# Side-chain replacements in a minibinder against Microbacteriaceae uridine kinase

Target, uridine kinase from Microbacteriaceae: MTTRWAPAKRDTLRELANEIGHNYGRGRVIVAVDGPPGGSVATAGLADDLADALLESGLTAFRASVSAFSRRPEGAGRDAAPELDESVFRRVLIEPFRLGGSTGWVEAAYDAEADRPVESSWVTGPADAVLLVDGSDLSRAGLAGIWHYRVWVSADDDRPAARATASAVIDGTDPEHPRRRFDDAC

Starting binder, 88 residues: SPEFPLVEKYITGEDFQKFMGKLPFILIVAKNEEEYEEKLEELKEDIQEAVEEKYPDISEEEAREVAEELVELMNFRGGFTLEPFRNS

Predicted structure:
């Protein structure tokens, strides 16, 4: 329910939702909600809020997190951080969602804390739908061609290349008052 | 559907959804195409057993044919692909 948001938050997220809907309002659209490493609360939170804004605007929105498709690589030490399993991510989420029609996808493949696969419900959707995926380093080459739109959200002033090439930049320092930034071209 | 007459005869929509949910799990846990085929065979055996339990008069051969047809339908409806195994 977006009616509980501060007016500025509603305006900001409605503007993003309208921009996505205007440019991509037909078919299956995949949106990245990206940010620096360690910003998972901000990226997941913004993705949830943007999904609500899209629903308010009349678009069906679905959610997934890169962390739910990440696992410790085989042969890595037991202290190794989980990494996105790009093959699984494409096999069971991206490609089925993109195909459309009556096909289905899953919204999670691994429990990162337990480091084990999970059995998720098969999800289907209408012909026109938006999938919002939160994570970090989402502009990397292995994910090239997936995103129709990429939002960069962070709490700092750093200007990495990933921020510079994003479709939209959000200062998410306070999730109740997100602010859109328009960086100078580099 | 005329293309899936055994599934239409023996498999309810509820059964389809239950078994359909297992296919992406197999795609998640399989490390390669060979392991996928092994796990898919296990799923077919589970389907065959479920059909035999529900329809005690069905022959073992026909129950197996139902399982084969159901997996074919599930692959068609899921849109899942083995290409990432081959290209990743």
């Amino acid at each position: 329910m977006t009616t509980r948001w501060a007016p500025a938050k509603r305006d900001t997220l409605r503007e993003l939702a309208n921009e996505i809907g205007h440019n991509y309002g037909r078919g299956r659209v995949i949106v990245a909600v990206d940010g620096p490493p360690g910003g998972s609360v901000a990226t997941a939170g913004l993705a949830d809020d943007l999904a609500d804004a899209l629903l308010e605007s009349g678009l069906t929105a679905f959610r997934a997190s890169v962390s739910a498709f990440s696992r410790r690589p085989e042969g890595a030490g037991r202290d190794a951080a989980p990494e996105l399993d790009e093959s699984v991510f494409r096999r069971v989420l991206i490609e089925p969602f993109r195909l459309g029609g009556s096909t289905g996808w899953v919204e999670a493949a691994y429990d990162a804390e337990a480091d084990r696969p999970v059995e998720s419900s098969w999800v289907t959707g209408p012909a026109d739908a938006v999938l919002l995926v939160d994570g970090s380093d989402l502009s990397r080459a292995g994910l090239a061609g997936i995103w129709h739109y990429r939002v960069w959200v962070s709490a700092d002033d750093d200007r990495p290349a990933a921020r510079a090439t994003a479709s939209a930049v959000i200062d998410g320092t306070d999730p109740e008052h997100p602010r859109r930034r328009f960086d100078d071209a580099c | 559907s005329p293309e899936f007459p055994l599934v239409e005869k023996y498999i309810t929509g509820e059964d389809f959804q239950k078994f359909m949910g297992k296919l992406p799990f197999i795609l998640i846990v399989a490390k390669n195409e060979e392991e996928y085929e092994e796990k898919l065979e296990e799923l077919k055996e589970d389907i065959q057993e479920a059909v035999e339990e529900k329809y005690p008069d069905i022959s073992e051969e026909e129950a197996r044919e139902v399982a084969e047809e159901l997996v074919e339908l599930m692959n068609f409806r899921g849109g899942f692909t083995l290409e990432p195994f081959r290209n990743s």

The site on the target comprised a helical stretch, including S87, V88, R91, V92 and P96, and loops running from S102 to W122. The binder faced it mainly through its second helix, where F16, Q17 and M20 lay against target W122 and I28 met target V92, A109 and Y110. Binder F80, P84 and F85 formed a second patch along the target's helical stretch.

All complexes were modeled, and every binding outcome is a prediction drawn from those models, not a measurement. Each variant was compared with its parent, the best design up to that point. Replacements always refer to the binder.

## The second helix and the flanking loops

K22L/L27F ranked far worse than the starting design. In the parent's second helix, K22 formed a salt bridge with target E119, while L27 rested on target V92 and made a backbone hydrogen bond to target R91. The variant could not be placed reliably on the target, so its contacts were unknown. Leucine cannot form a salt bridge and phenylalanine may have crowded the site, but the two effects were not separated.

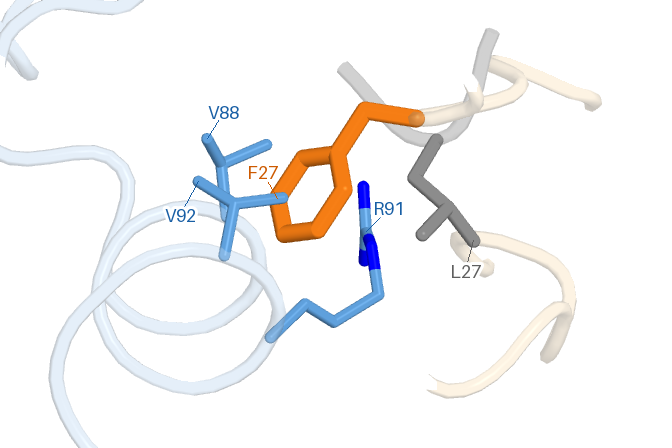
L27F near target V88, R91 and V92, with the variant overlaid on the parent's pose, the old side chain in gray, the new one in orange and target residues in blue. Here and below, any dashes link polar atoms that lie close in one sampled model; the text goes by what most predictions agree on, which may be fewer bonds.

T81S was predicted to be neutral. This loop threonine only grazed target R91, and serine grazed target R91 and E95. Removing a methyl group at so marginal a contact apparently mattered little, and the parent was retained.

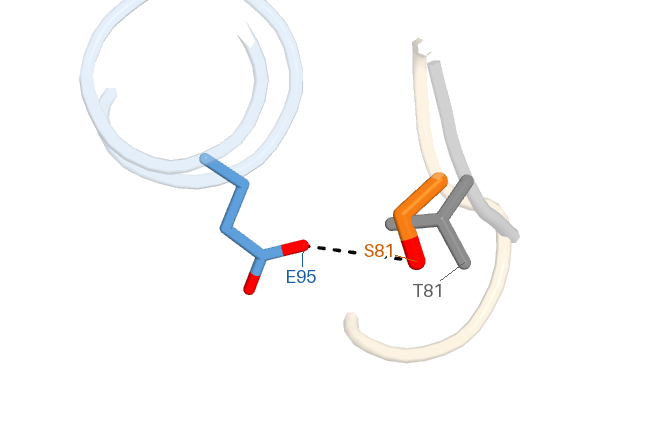
T81S beside target E95.

G21N/L27I was predicted to be strongly deleterious. Binder G21, in the second helix, had just brushed target S120, and L27 had contacted target R91 and V92. No dependable pose emerged for the variant. Asparagine adds bulk where glycine has no side chain, and isoleucine branches close to the backbone, so either might have disturbed the fit of the helix.

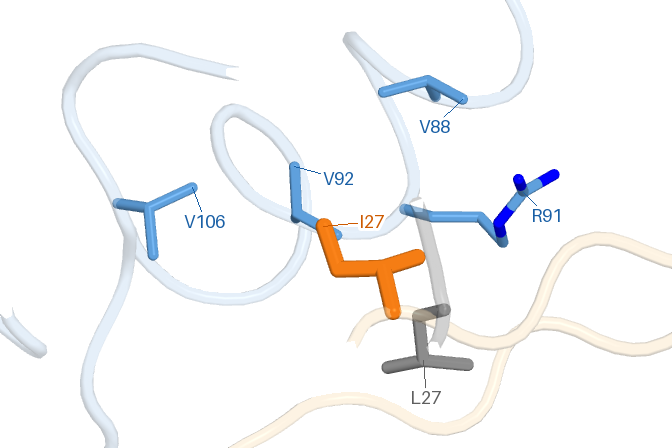
L27I overlaid on the parent's pose, with target V88, R91, V92 and V106.

K31A left the ranking essentially unchanged. The lysine, in the loop after the second helix, had formed a salt bridge with target E74, whereas alanine made no lasting contact. Binder F16 also lost its contact with target W122. The salt bridge therefore seemed dispensable, as exposed ion pairs often are, but the variant was not adopted.

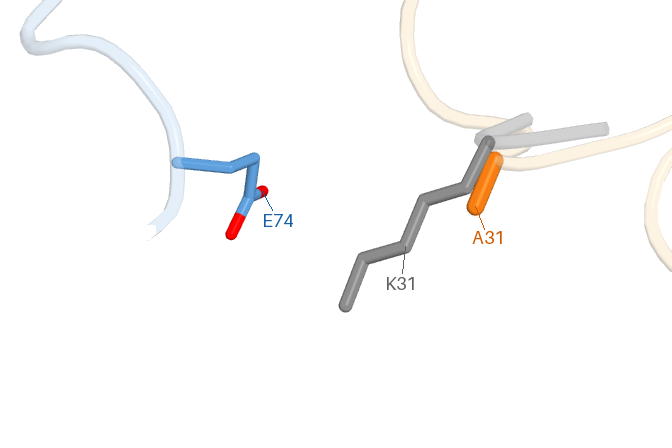
K31A and target E74.

## Contacts with target W122 and R91

M20Y/P84L ranked far below the parent, which was still the starting design. Binder M20 had lain against target W122, and P84, in the fifth helix, against target S87 and R91. The model gave no trustworthy placement for the variant. Both replacements enlarged a side chain already in contact, which suggested crowding without showing at which position.

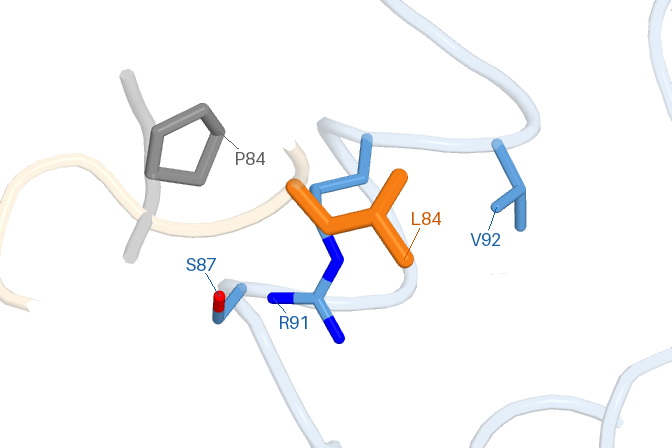
P84L superimposed on the parent's pose, near target S87, R91 and V92.

R77T/P84A was expected to help binding and became the new parent. In the fourth helix, R77 had only skimmed target S102, T103, G104 and W122, whereas T77 made a backbone hydrogen bond to S102. A84 kept the contact with target R91 but not that with S87. Binder L27 and S88 gained packing against R91, while three contacts disappeared: binder F16 with target W122, L27 with target V92, and F80 with target P96. Smaller side chains may have let this end of the binder settle differently, although neither replacement could be credited alone.

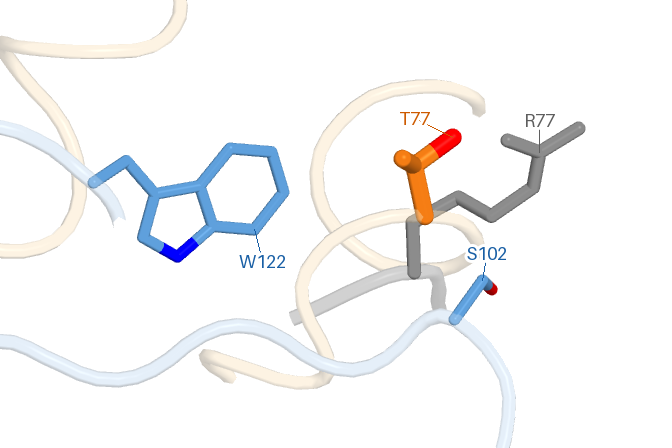
R77T with target S102 and W122.

## The middle of the second helix

F25Y ranked far worse than the R77T/P84A parent. Binder F25 had packed along target P117, V118 and E119, and with tyrosine the complex had no reliable pose. The only addition was a hydroxyl group, which needs room and a hydrogen-bonding partner. This parent may have been unable to accommodate it, but there were no contacts from which to confirm a cause.

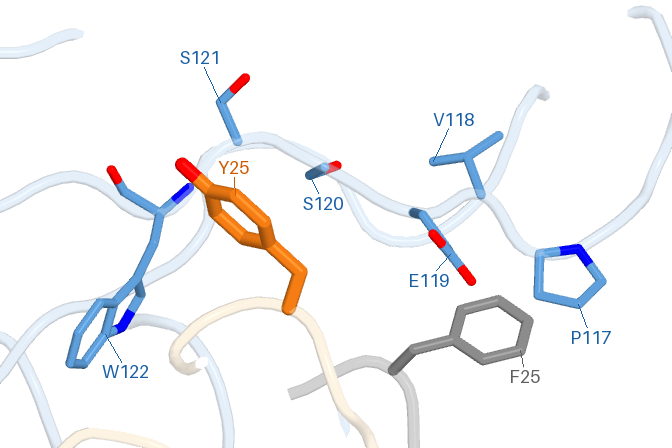
F25Y overlaid on the parent's pose, alongside target P117, V118, E119, S120, S121 and W122.

K22E/L27A was expected to hurt binding severely. It placed a negative charge where binder K22 had paired with target E119, and it shortened L27, which in this parent both packed on and hydrogen-bonded to target R91. The variant's position on the target was again uncertain. Charge repulsion was a plausible contributor, but the pair did not reveal the part played by alanine.

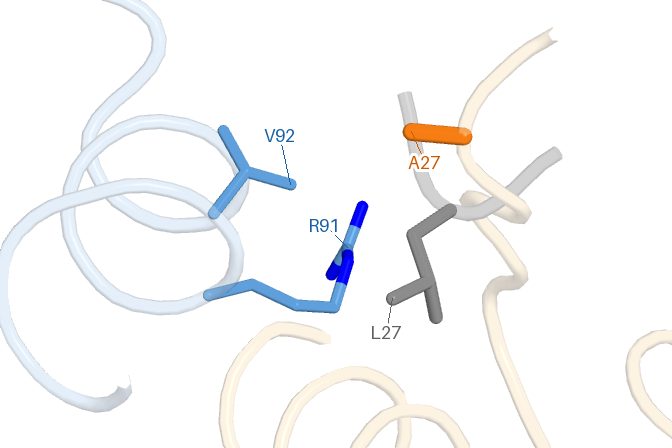
L27A superimposed on the parent's pose, with target R91 and V92.

P24A ranked far better and was carried forward. Proline and alanine both packed against target V106, so the local contact did not explain the gain. Elsewhere, binder F16 regained target W122, L27 regained target V92 and F80 regained target P96, while T77 lost its hydrogen bond to target S102. Proline lacks the amide hydrogen needed for regular helical bonding and tends to bend a helix, whereas alanine favors helix formation. A more regular second helix probably presented its side chains better along the site.

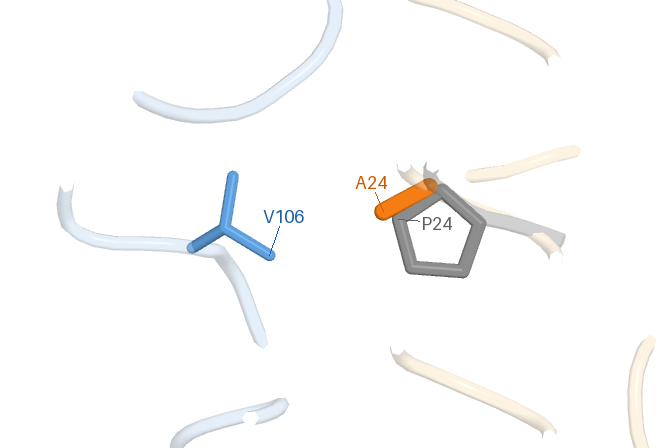
P24A against target V106.

F25Y/L27A was predicted to be beneficial on the parent that now carried A24, and it became the parent in turn. Y25 packed along target P117, V118 and E119, as phenylalanine had. A27 gave up side-chain packing on target R91 and V92 but kept the backbone hydrogen bond to R91, and binder Q17 gained contact with target W122.

Both replacements had earlier appeared in variants that ranked far worse, F25Y alone and L27A together with K22E. Removing the proline may have made the tyrosine acceptable, or the smaller residue at 27 may have let the helix shift to accommodate it. The gain could be assigned only to the pair, in this background.

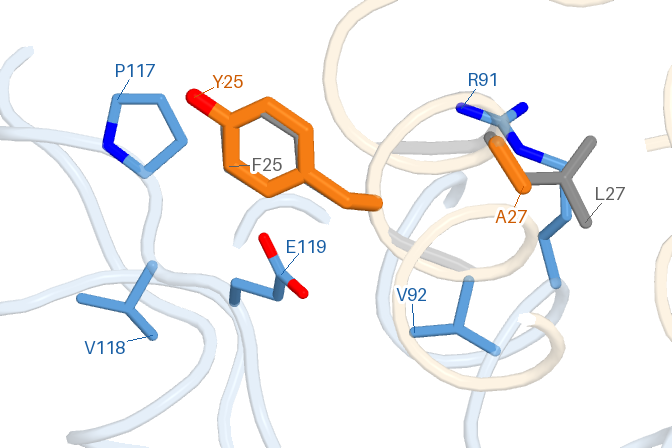
F25Y/L27A with target R91, V92, P117, V118 and E119.

## Around target E119 and the binder's fourth helix

K22E/T81S ranked worse than the new parent. Glutamate lost the salt bridge to target E119 and found no other steady partner. S81 lightly touched target R91, where T81 had made no persistent contact in this parent. Binder F80 also lost its packing on target W105, and binder S88 lost a hydrogen bond to R91. Since T81S had been neutral in the starting design, the charge reversal was the likelier cause.

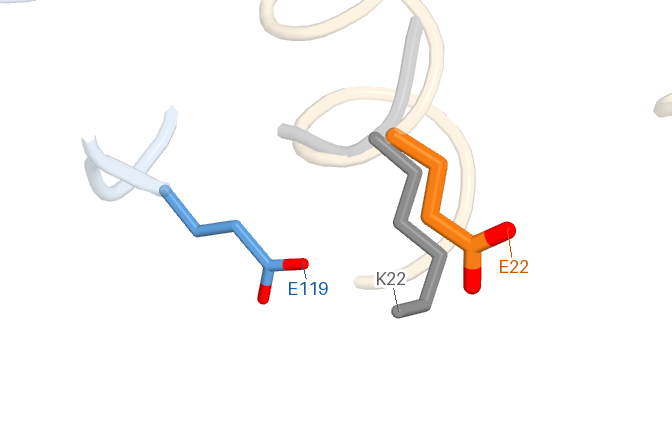
K22E and target E119.

I26V/F76K had no appreciable predicted effect and was not kept. Neither position, in the second and fourth helices respectively, held a steady contact with the target before or after replacement. A salt bridge between binder K31 and target E74 reappeared without improving the ranking, in keeping with the neutral result for K31A.

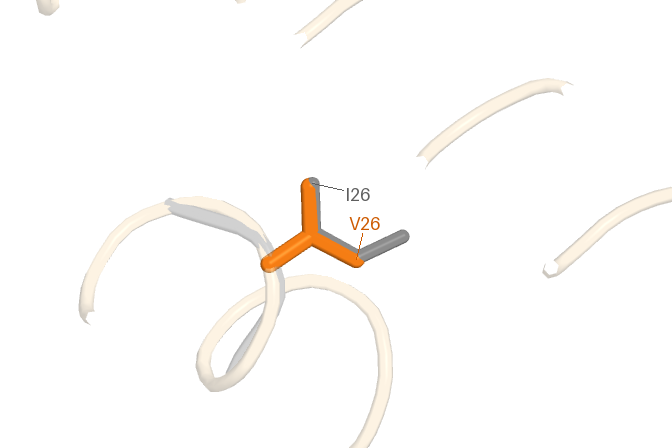
I26V, with no target residue near enough to be shown.

K22E alone was predicted to be deleterious. The salt bridge with target E119 disappeared, and no other contact changed. This isolated the role of position 22, where the decline most likely came from exchanging an attractive ion pair for two neighboring negative charges.

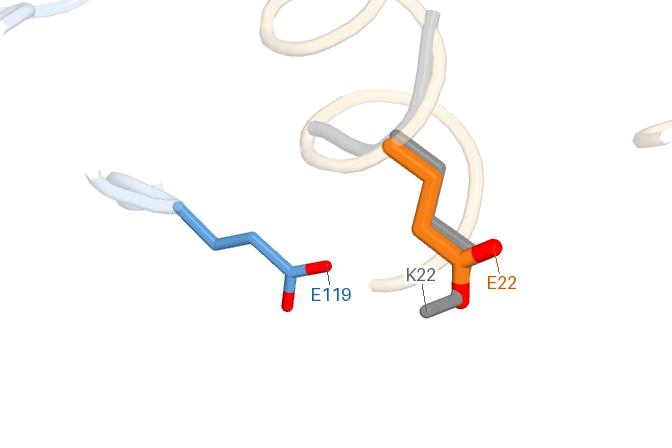
K22E as a single replacement, with target E119.

K22E/I26V also ranked below the parent. E22 again had no steady partner, and V26, like isoleucine, stayed out of the interface. Binder S88 gained packing on target S87 but lost a hydrogen bond to target R91, and F80 lost contact with target W105. Because K22E had lowered the ranking without these distant changes, it was probably sufficient to explain the result.

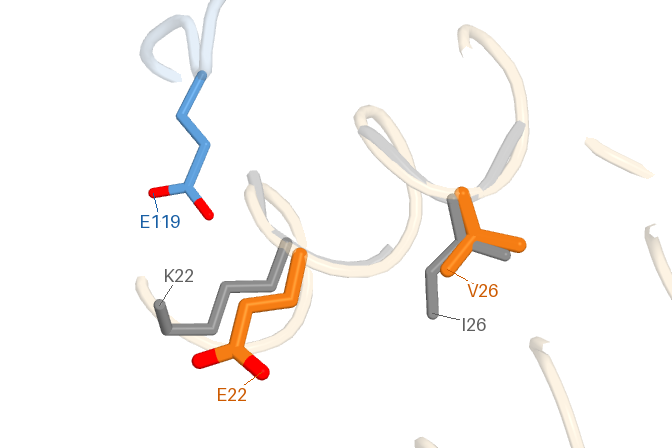
K22E/I26V, with target E119.

## The binder's C-terminus

T81S/S88N was expected to hurt binding. The terminal binder residue, S88, had made a backbone hydrogen bond to target S87 and had both hydrogen-bonded to and packed on target R91. N88 merely grazed S87, and binder F80 lost its packing on target W105. Position 81 had no steady contact in either design, so the decline may have reflected a loosening of the C-terminal patch as a whole.

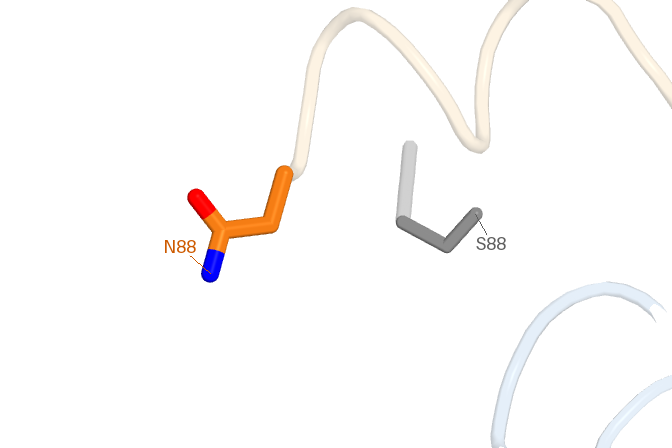
S88N with the parent overlaid on the variant's pose, and no target residue close enough to be shown.

S88N alone ranked about level with the parent and did not displace it. Asparagine kept the backbone hydrogen bond to target S87 and packed on target R90 and R91, which may have offset the lost hydrogen bond to R91. T81S and S88N had thus each been neutral alone, although in different parents, and the contacts did not establish why they fared worse together.

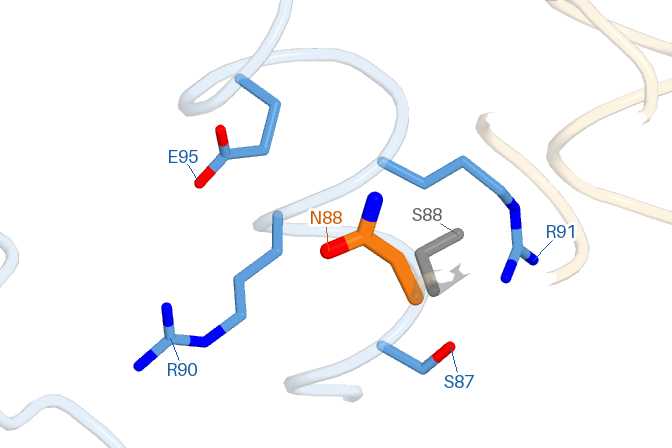
S88N with target S87, R90, R91 and E95.

## The resulting interface

The best design carried P24A/F25Y/L27A/R77T/P84A. It ranked far better than the starting binder, and its interface was modeled with confidence.

Final binder: SPEFPLVEKYITGEDFQKFMGKLAYIAIVAKNEEEYEEKLEELKEDIQEAVEEKYPDISEEEAREVAEELVELMNFTGGFTLEAFRNS

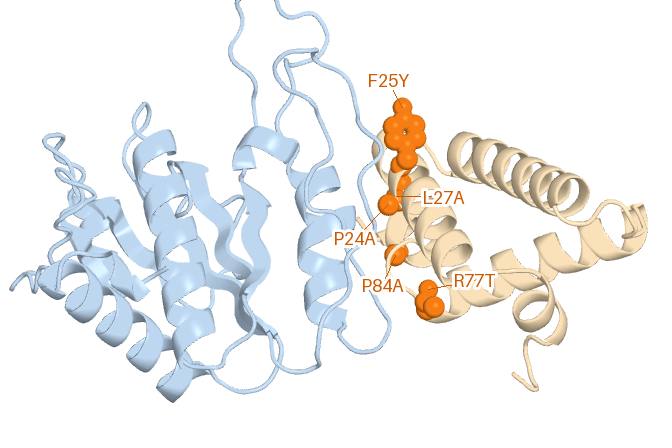
The whole final complex, with the target in pale blue, the binder in pale orange and the side chains that differ from the start as orange spheres.

The predictions favored a proline-free middle of the second helix, with alanine at binder position 24 giving the largest gain. They also favored lysine at 22 opposite target E119, an aromatic ring at 25 along target P117–E119, and a backbone hydrogen bond from 27 to target R91. Tyrosine at 25 was favored only in the company of A24 and A27. The smaller T77 and A84 were preferred as a pair, with T77 ultimately making a backbone hydrogen bond to target T103.

The rest of the modeled interface was largely nonpolar packing, at positions that were not varied singly. Binder F16, Q17 and M20 covered target W122, I28 met target V88, V92, A109 and Y110, and V29 met target P117. Binder F80 lay against target V92, W105 and W122, and F85 against target R91. A small polar residue at 88, serine or asparagine, held on to target S87 and R91, whereas the salt bridge from binder K31 appeared optional.

The predictions argued most clearly against a negative charge at 22, and also against combining serine at 81 with asparagine at 88. Added bulk at 20, 21, 27 or 84, and isoleucine at 27, were likewise disfavored, although that evidence came only from paired replacements with uncertain poses.